The target was Rz1-like protein/coil-containing protein.

Target sequence: MGQLNQFLMMNDCLTTSARETCYKTTRLLLIATTRELDMTNIQVEGLNKSIDQLIKNIDVIIAELSKEEIK

Starting minibinder sequence: SPVNPRAKRRLRAIRREFVAIRDTARELREQKEEDVRETGSEGIAEADRARVRALRQKERMVEAGIRRVDRILAAL

This is the structural model for those sequences.
């Protein structure tokens, strides 16, 4: 077992460990980013629903006011 | 009756809800604008820019809703 084999074993271990750590870190970042984008989409959809309901409520009020003016 | 106190009360409540939605949309948009500046991924940045555009559109819709409510209230 020469110095070359020892060097290759150390480089292979270090490279494998660094690559695995890089994959784990990248995966965790992707999961966290995906979850944040999902939460933003949910919030935007909630705003859409609230806006749509408020516009509908205005239309109902206008219809009620129109009926009273006709009397 | 030219005056309907219930309708005015309901319209003012709707106006307050529109204001709250606008403020929420603005806060979310400002956060996404900051996220775009900080991201190193073009794919993530593009998704966040799409969210900024969607939130700006909601802010414009809400501002139009507020103006519509104010016009109705002025006519009552």
């Amino acid at each position: 077992m020469g110095q070359l084999n020892q060097f290759l074993m150390m480089n292979d271990c270090l490279t494998t460990s660094a690559r695995e750590t890089c994959y784990k870190t990248t995966r965790l970042l992707l999961i966290a980013t995906t979850r944040e984008l999902d939460m933003t989409n949910i919030q935007v959809e909630g705003l859409n629903k609230s806006i749509d309901q408020l516009i509908k409520n205005i239309d109902v009020i206008i219809a009620e006011l129109s009926k009273e003016e006709i009397k | 009756s030219p005056v309907n106190p219930r309708a005015k009360r309901r319209l003012r409540a709707i106006r307050r809800e529109f204001v709250a939605i606008r403020d929420t949309a603005r806060e979310l948009r400002e956060q996404k604008e900051e996220d775009v500046r900080e991201t190193g991924s073009e794919g993530i940045a593009e998704a966040d820019r799409a969210r900024v555009r969607a939130l700006r559109q909601k802010e414009r819709m809400v501002e139009a809703g507020i103006r519509r409510v104010d016009r109705i209230l002025a006519a009552l």

All structures and binding outcomes on this page were predicted by computation, and none was measured.

## R68G

As modelled, R68G was a large loss for binding compared with the starting design, which served as the first template (the best design so far). R68, on the binder's second helix, had rested against target I58 and formed a salt bridge with target D59. Glycine can do neither and tends to destabilize helices, which may explain why the mutant could not be placed reliably on the target. The template kept R68.

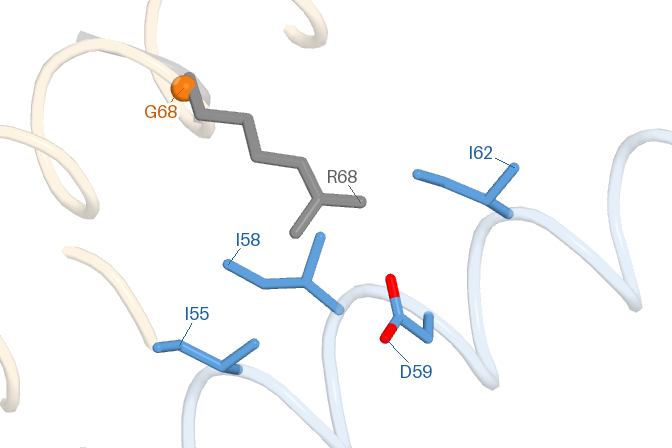
R68G laid onto the template's pose near target I55, I58, D59 and I62, with the old side chain in gray, the new residue in orange and target residues in blue. These views use one predicted model apiece and draw its polar contacts as dashes; the text goes by what most predictions agree on, which may be fewer bonds.

## L28Y

Judged against the template, the L28Y mutant's predicted hold on the target was looser. L28, on the binder's first helix, had lain against target Q43. The longer, more rigid tyrosine may have fitted that space poorly, but the mutant's position was too uncertain to show its contacts. L28 was retained.

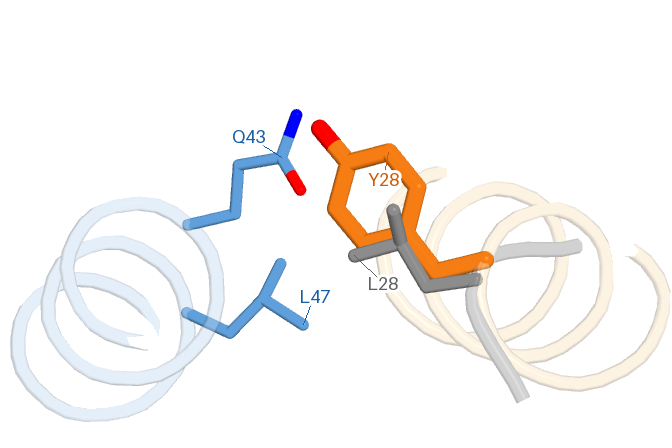
L28Y beside target Q43 and L47.

## I14F, I44V and A47S

Together, I14F, I44V and A47S greatly weakened predicted binding. Binder I14 had nestled among target L54, N57 and I58, whereas I44 and A47, on the second helix, had made no consistent contact. That made position 14 a natural suspect, but no dependable complex emerged and the effects of the mutations could not be separated. None was kept.

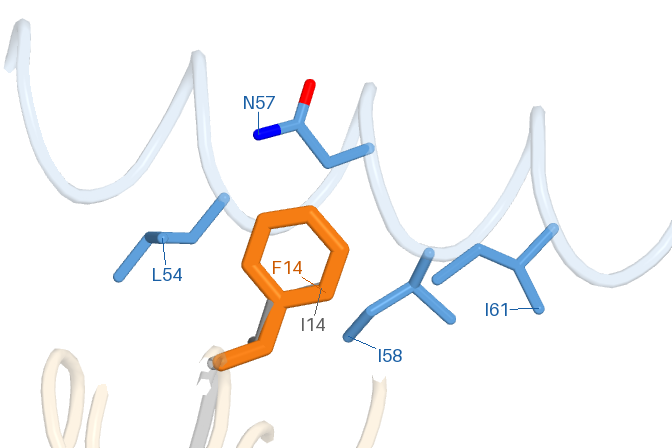
I14F laid onto the template's pose, with target L54, N57, I58 and I61.

## R10V, I14T and V62I

All told, the mutant carrying R10V, I14T and V62I was predicted to bind far more weakly. In the template, binder R10 had touched target I61 and paired with target E64, while binder I14 and V62 had covered hydrophobic surface around target I51, L54 and I58. Valine cannot form the salt bridge, threonine is smaller and more polar than isoleucine, and V62I added bulk. Any of these could have contributed, and the mutant had no clear binding mode to tell them apart. It was set aside.

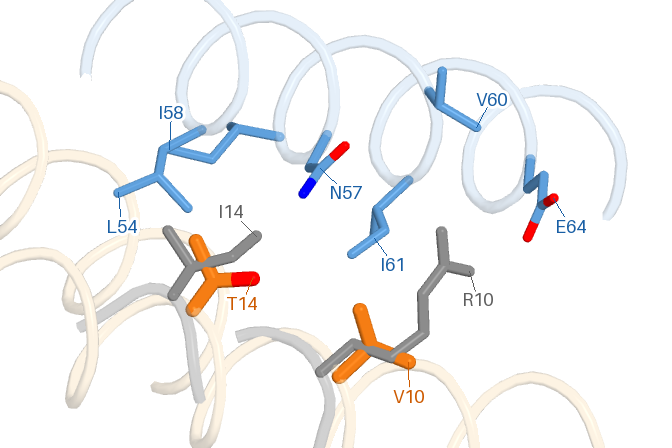
I14T and R10V with target L54, N57, I58, I61 and E64.

## D35R

The predicted effect of D35R on affinity was negligible. Binder D35 had placed a negative charge near target E36, and arginine turned that pairing into a salt bridge. Charge pairs exposed to water often contribute little, which may be why the better match went unrewarded. The template was unchanged.

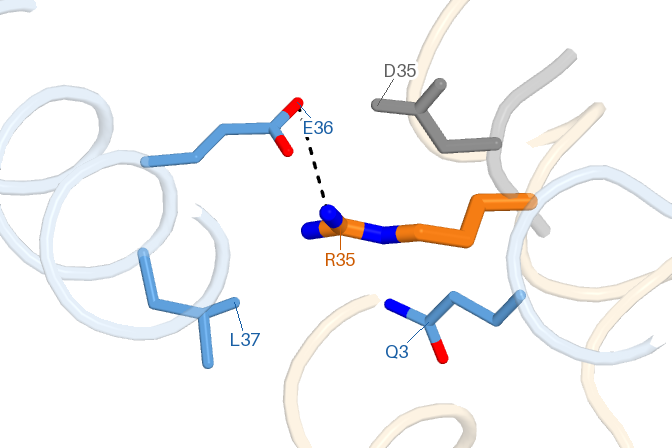
D35R with target Q3, E36 and L37.

## L11D

By the predictions, L11D was a loss for binding. Binder L11 had made a hydrophobic contact with target I61. In the mutant the binder shifted, and D11 formed a salt bridge with target R19 and a hydrogen bond with target Y23. Other new contacts appeared, but binder A7, L55 and K58 lost their packing against target L65, V44 and N48, respectively. A carboxylate was probably a poor match for the nonpolar surface at I61, and L11 stayed.

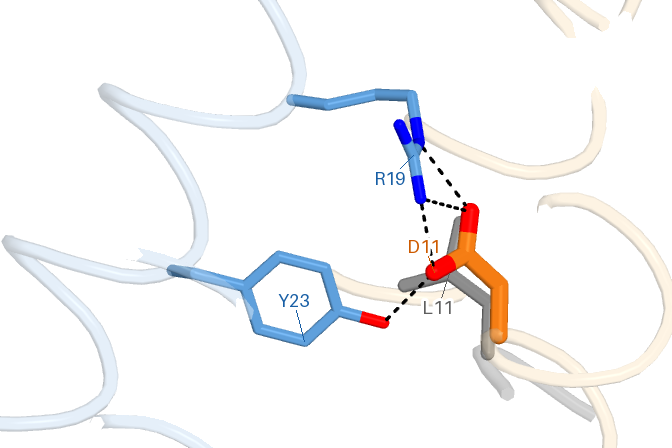
L11D with target R19 and Y23, the old binder laid onto the new pose.

## L55F

Set against the template, the L55F mutant had a firmer predicted grip. Leucine at this second-helix position had reached only target V44, whereas phenylalanine spread across target T40, Q43, V44 and L47. Nearby, binder R51 gained contact with target E36 and a hydrogen bond to target T40, and binder K58 reached target L47. The broad ring probably covered this stretch of helix more completely. This mutant became the template.

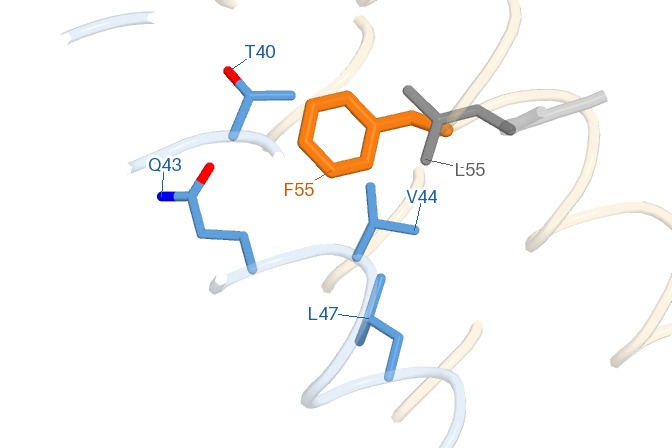
L55F with target T40, Q43, V44 and L47.

## A7N, A20R and F55L

The combination of A7N, A20R and F55L sharply weakened computed binding. Back as leucine, binder position 55 touched only target V44, and the neighboring contacts that had arrived with the ring disappeared, although binder R51 found a hydrogen bond to target N41. Binder N7 put a polar amide against hydrophobic target I61 and L65, while R20 had no regular partner on the target. Both the lost ring and the polar residue at 7 were plausible costs. The template stood.

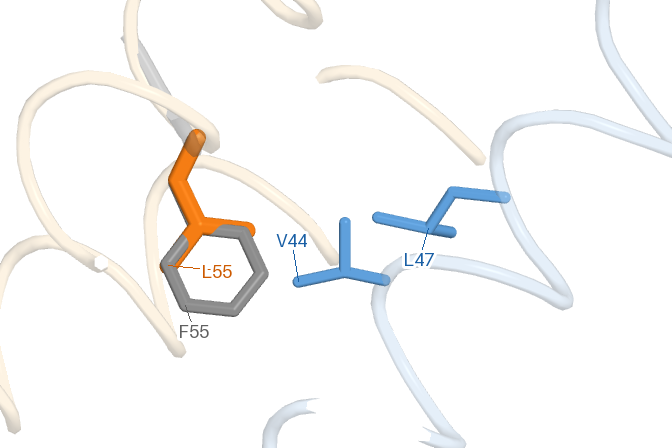
F55L with target V44 and L47, the old binder laid onto the new pose.

## A7E, F55L and A64R

Overall, the mutant with A7E, F55L and A64R bound much more weakly in the model. Binder E7 lay against target I61 and L65, close to the like charge of target E64, and binder V3 lost touch with target E68. Position 55 again fell back to target V44, and binder R64 made no lasting contact. Small, nonpolar alanine may have suited position 7 better, though that mutation was not tested alone. All three were dropped.

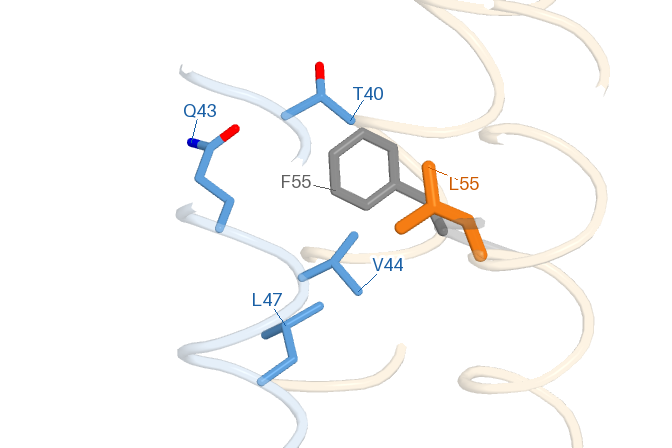
F55L with target T40, Q43, V44 and L47.

## I21Y

The expected effect of I21Y on affinity was severely detrimental. Binder I21 had sat against target S50 and I51, near the middle of the interface. No trustworthy placement was found for the mutant, perhaps because the site left too little room for a tyrosine ring. I21 remained.

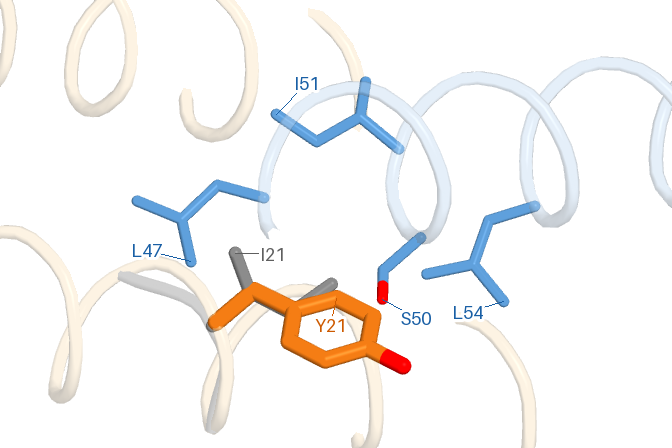
I21Y laid onto the template's pose, with target L47, S50, I51 and L54.

## D48F

In the model, D48F was a gain for binding. Aspartate at this second-helix position had no stable target contact, but phenylalanine reached target E36 and L37. Binder A54 picked up target V44, binder R51 moved its hydrogen bond from target T40 to N41, and binder K58 let go of target L47. The benefit likely came from covering L37, and perhaps from removing a negative charge near E36. The new template carried both L55F and D48F.

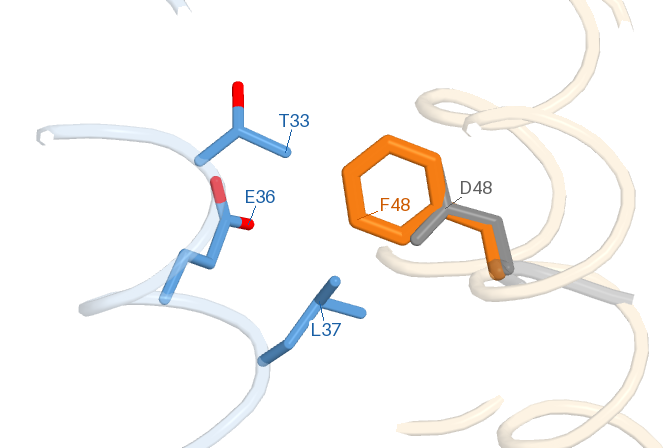
D48F with target T33, E36 and L37, the old binder laid onto the new pose.

## E17Q, D35R and F55L

Compared with the template, the mutant combining E17Q, D35R and F55L was predicted to hold the target more firmly. Binder Q17 kept glutamate's contact with target L54, R35 leaned on target E36 and formed a salt bridge with it, and F48 extended to target T33. Binder L55 once more touched only target V44.

The contacts did not fully explain the result, since D35R alone had been neutral and phenylalanine had earlier beaten leucine at 55. With F48 present, the ring at 55 may have mattered less, or R35 more. All three mutations were carried into the template.

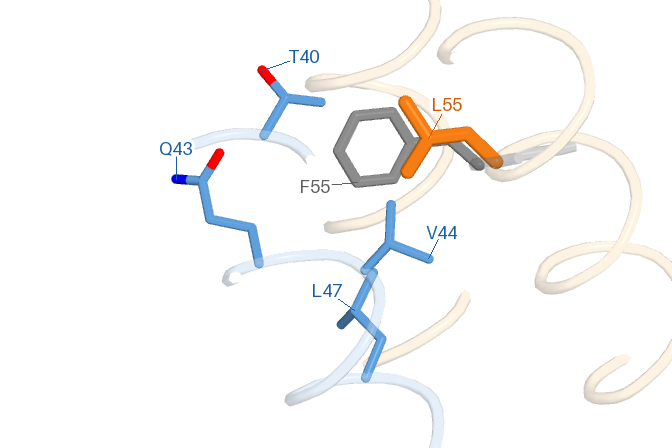
F55L beside target T40, Q43, V44 and L47.

## V3N

V3N left predicted binding essentially unchanged. Binder V3, at the start of the first helix, had touched target E68, and asparagine kept that contact while adding a hydrogen bond. At the edge of the interface, such a bond may merely have replaced one to water. The template kept V3.

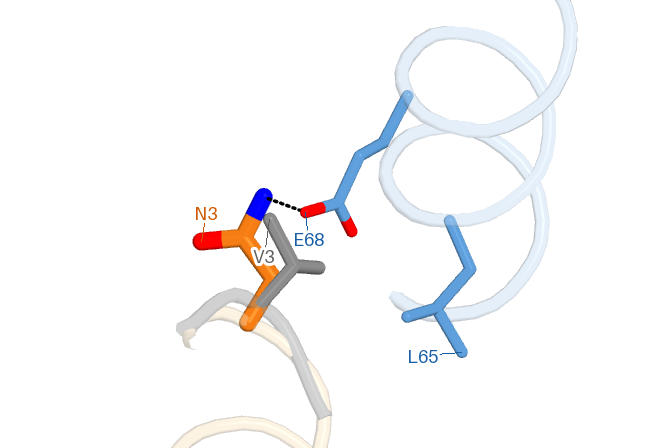
V3N with target L65 and E68.

## V3R

On balance, the V3R mutant was expected to bind much as the template did. Arginine preserved valine's contact with target E68 and added a salt bridge. Along with V3N, this suggested that position 3 accepted quite different side chains without gaining from polar pairing. V3R was not adopted.

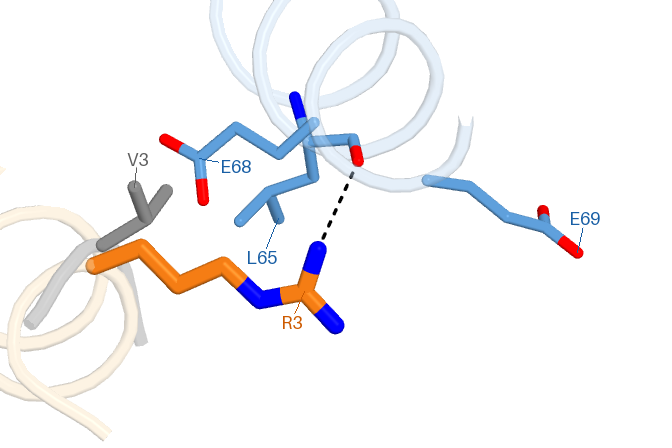
V3R with target L65, E68 and E69.

## G40L

For G40L, no real effect on affinity was expected. G40, in the loop between the binder's helices, had only grazed target M10. Leucine established no persistent contact, so its hydrophobic surface apparently went unused. The glycine stayed.

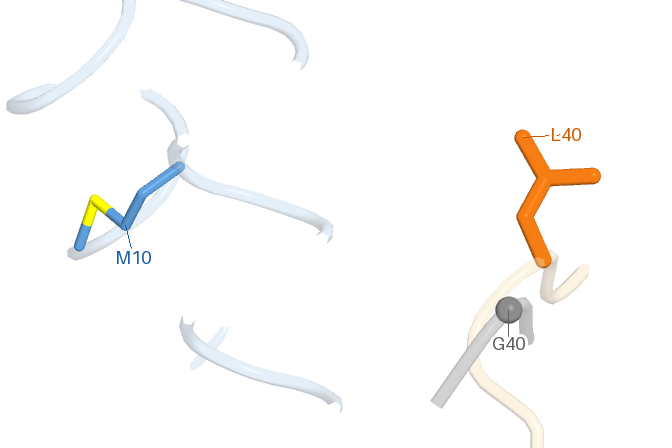
G40L near target M10.

## Q17N

As computed, Q17N was a non-event for binding. The shorter amide still reached target L54, and binder K32 gained a hydrogen bond to target T40 without evident benefit. Exact side-chain length seemed unimportant at 17, and the template retained glutamine.

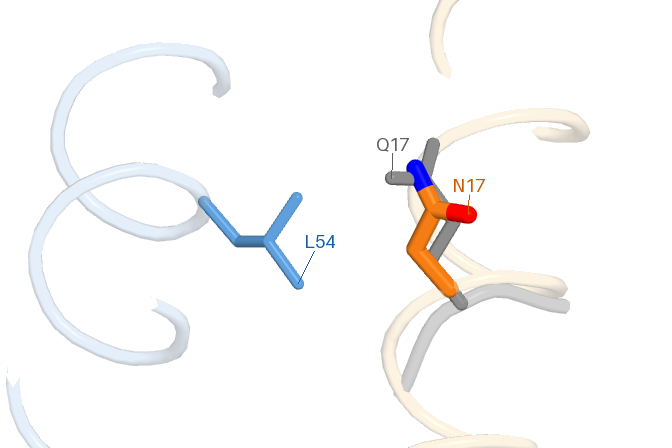
Q17N beside target L54.

## Q17E, G43E and F48Y

Relative to the template, the mutant with Q17E, G43E and F48Y had a modelled hold that was neither clearly firmer nor looser. Binder E17 still met target L54, and E43 only brushed target Q3. Binder Y48 kept the ring's contacts with target T33, E36 and L37 and added a hydrogen bond to E36, while binder K32 gained one to target T40. Either ring appeared workable at 48, although opposing effects could have cancelled. The mutations were not carried forward.

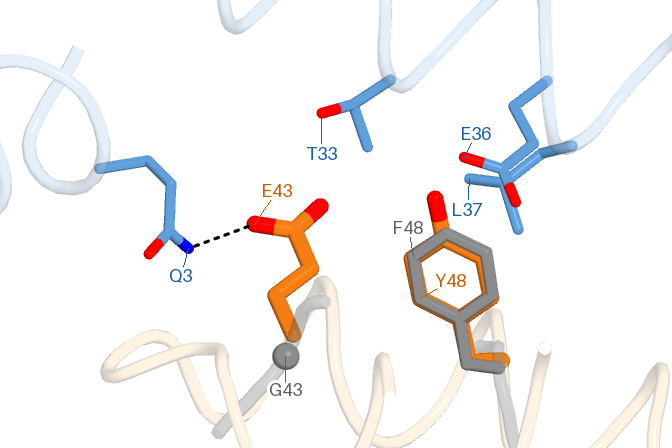
F48Y and G43E with target Q3, T33, E36 and L37.

## I14Y

I14Y left computed binding about where it was. Tyrosine kept isoleucine's contacts with target L54 and N57 but traded target I58 for I61. Binder L11 picked up I58, while binder R68 lost its packing there. The site seemed able to absorb a ring by redistributing contacts, which cautioned against blaming the earlier I14F, I44V and A47S result on bulk at 14 alone. I14 was retained.

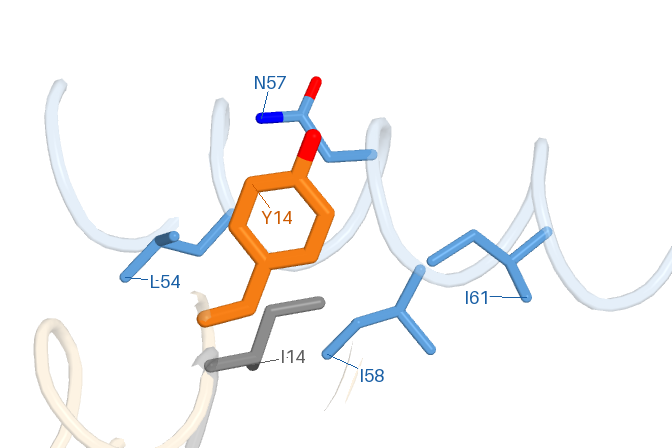
I14Y with target L54, N57, I58 and I61.

## N4D

The modelled effect of N4D on affinity was close to nil. Binder N4 had scarcely reached target L65. Aspartate brought a negative charge near target E68, and binder V3 lost its contact with that residue, again suggesting that this tip of the binder contributed little. The template did not change.

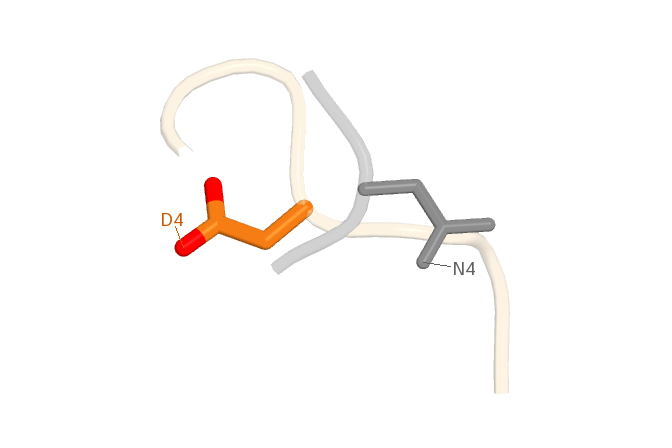
N4D with the old binder laid onto the new pose and no target residue near enough to be drawn.

## Final design

The best design overall was the template established by E17Q, D35R and F55L. Because position 55 had returned to leucine, it differed from the start by E17Q, D35R and D48F. It was predicted to bind far better than the starting design, with a confidently modelled interface.

Final sequence: SPVNPRAKRRLRAIRRQFVAIRDTARELREQKEERVRETGSEGIAEAFRARVRALRQKERMVEAGIRRVDRILAAL

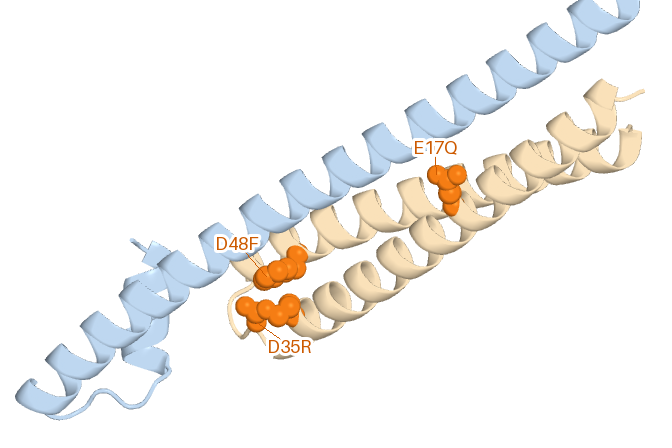
The final complex, with the target in pale blue, the binder in pale orange and side chains that differ from the start as orange spheres.

## What the predictions favored

The predictions favored two binder helices covering the target's long hydrophobic stripe, from L37 to L65. Nonpolar binder residues carried much of this interface: A7, L11, I14, F18 and I21 on the first helix, and F48, L55, V62, V69 and I72 on the second. An aromatic ring at 48, over target L37, helped as a single mutation. So did one at 55, although leucine sufficed there alongside Q17, R35 and F48.

Along the stripe's edges, positive binder residues met the target's acids: R10 with E64, K32 and R35 with E36, and R68 with D59. An extra salt bridge or hydrogen bond did little by itself, and the single mutations at binder positions 3, 4, 17 and 40 made little difference.

The predictions argued against glycine at binder position 68, aspartate at 11 and tyrosine at 21 or 28, though tyrosine was tolerated at 14. Polar or acidic residues at 7, and R10V with I14T, were also suspect, but appeared only in mutants with other changes.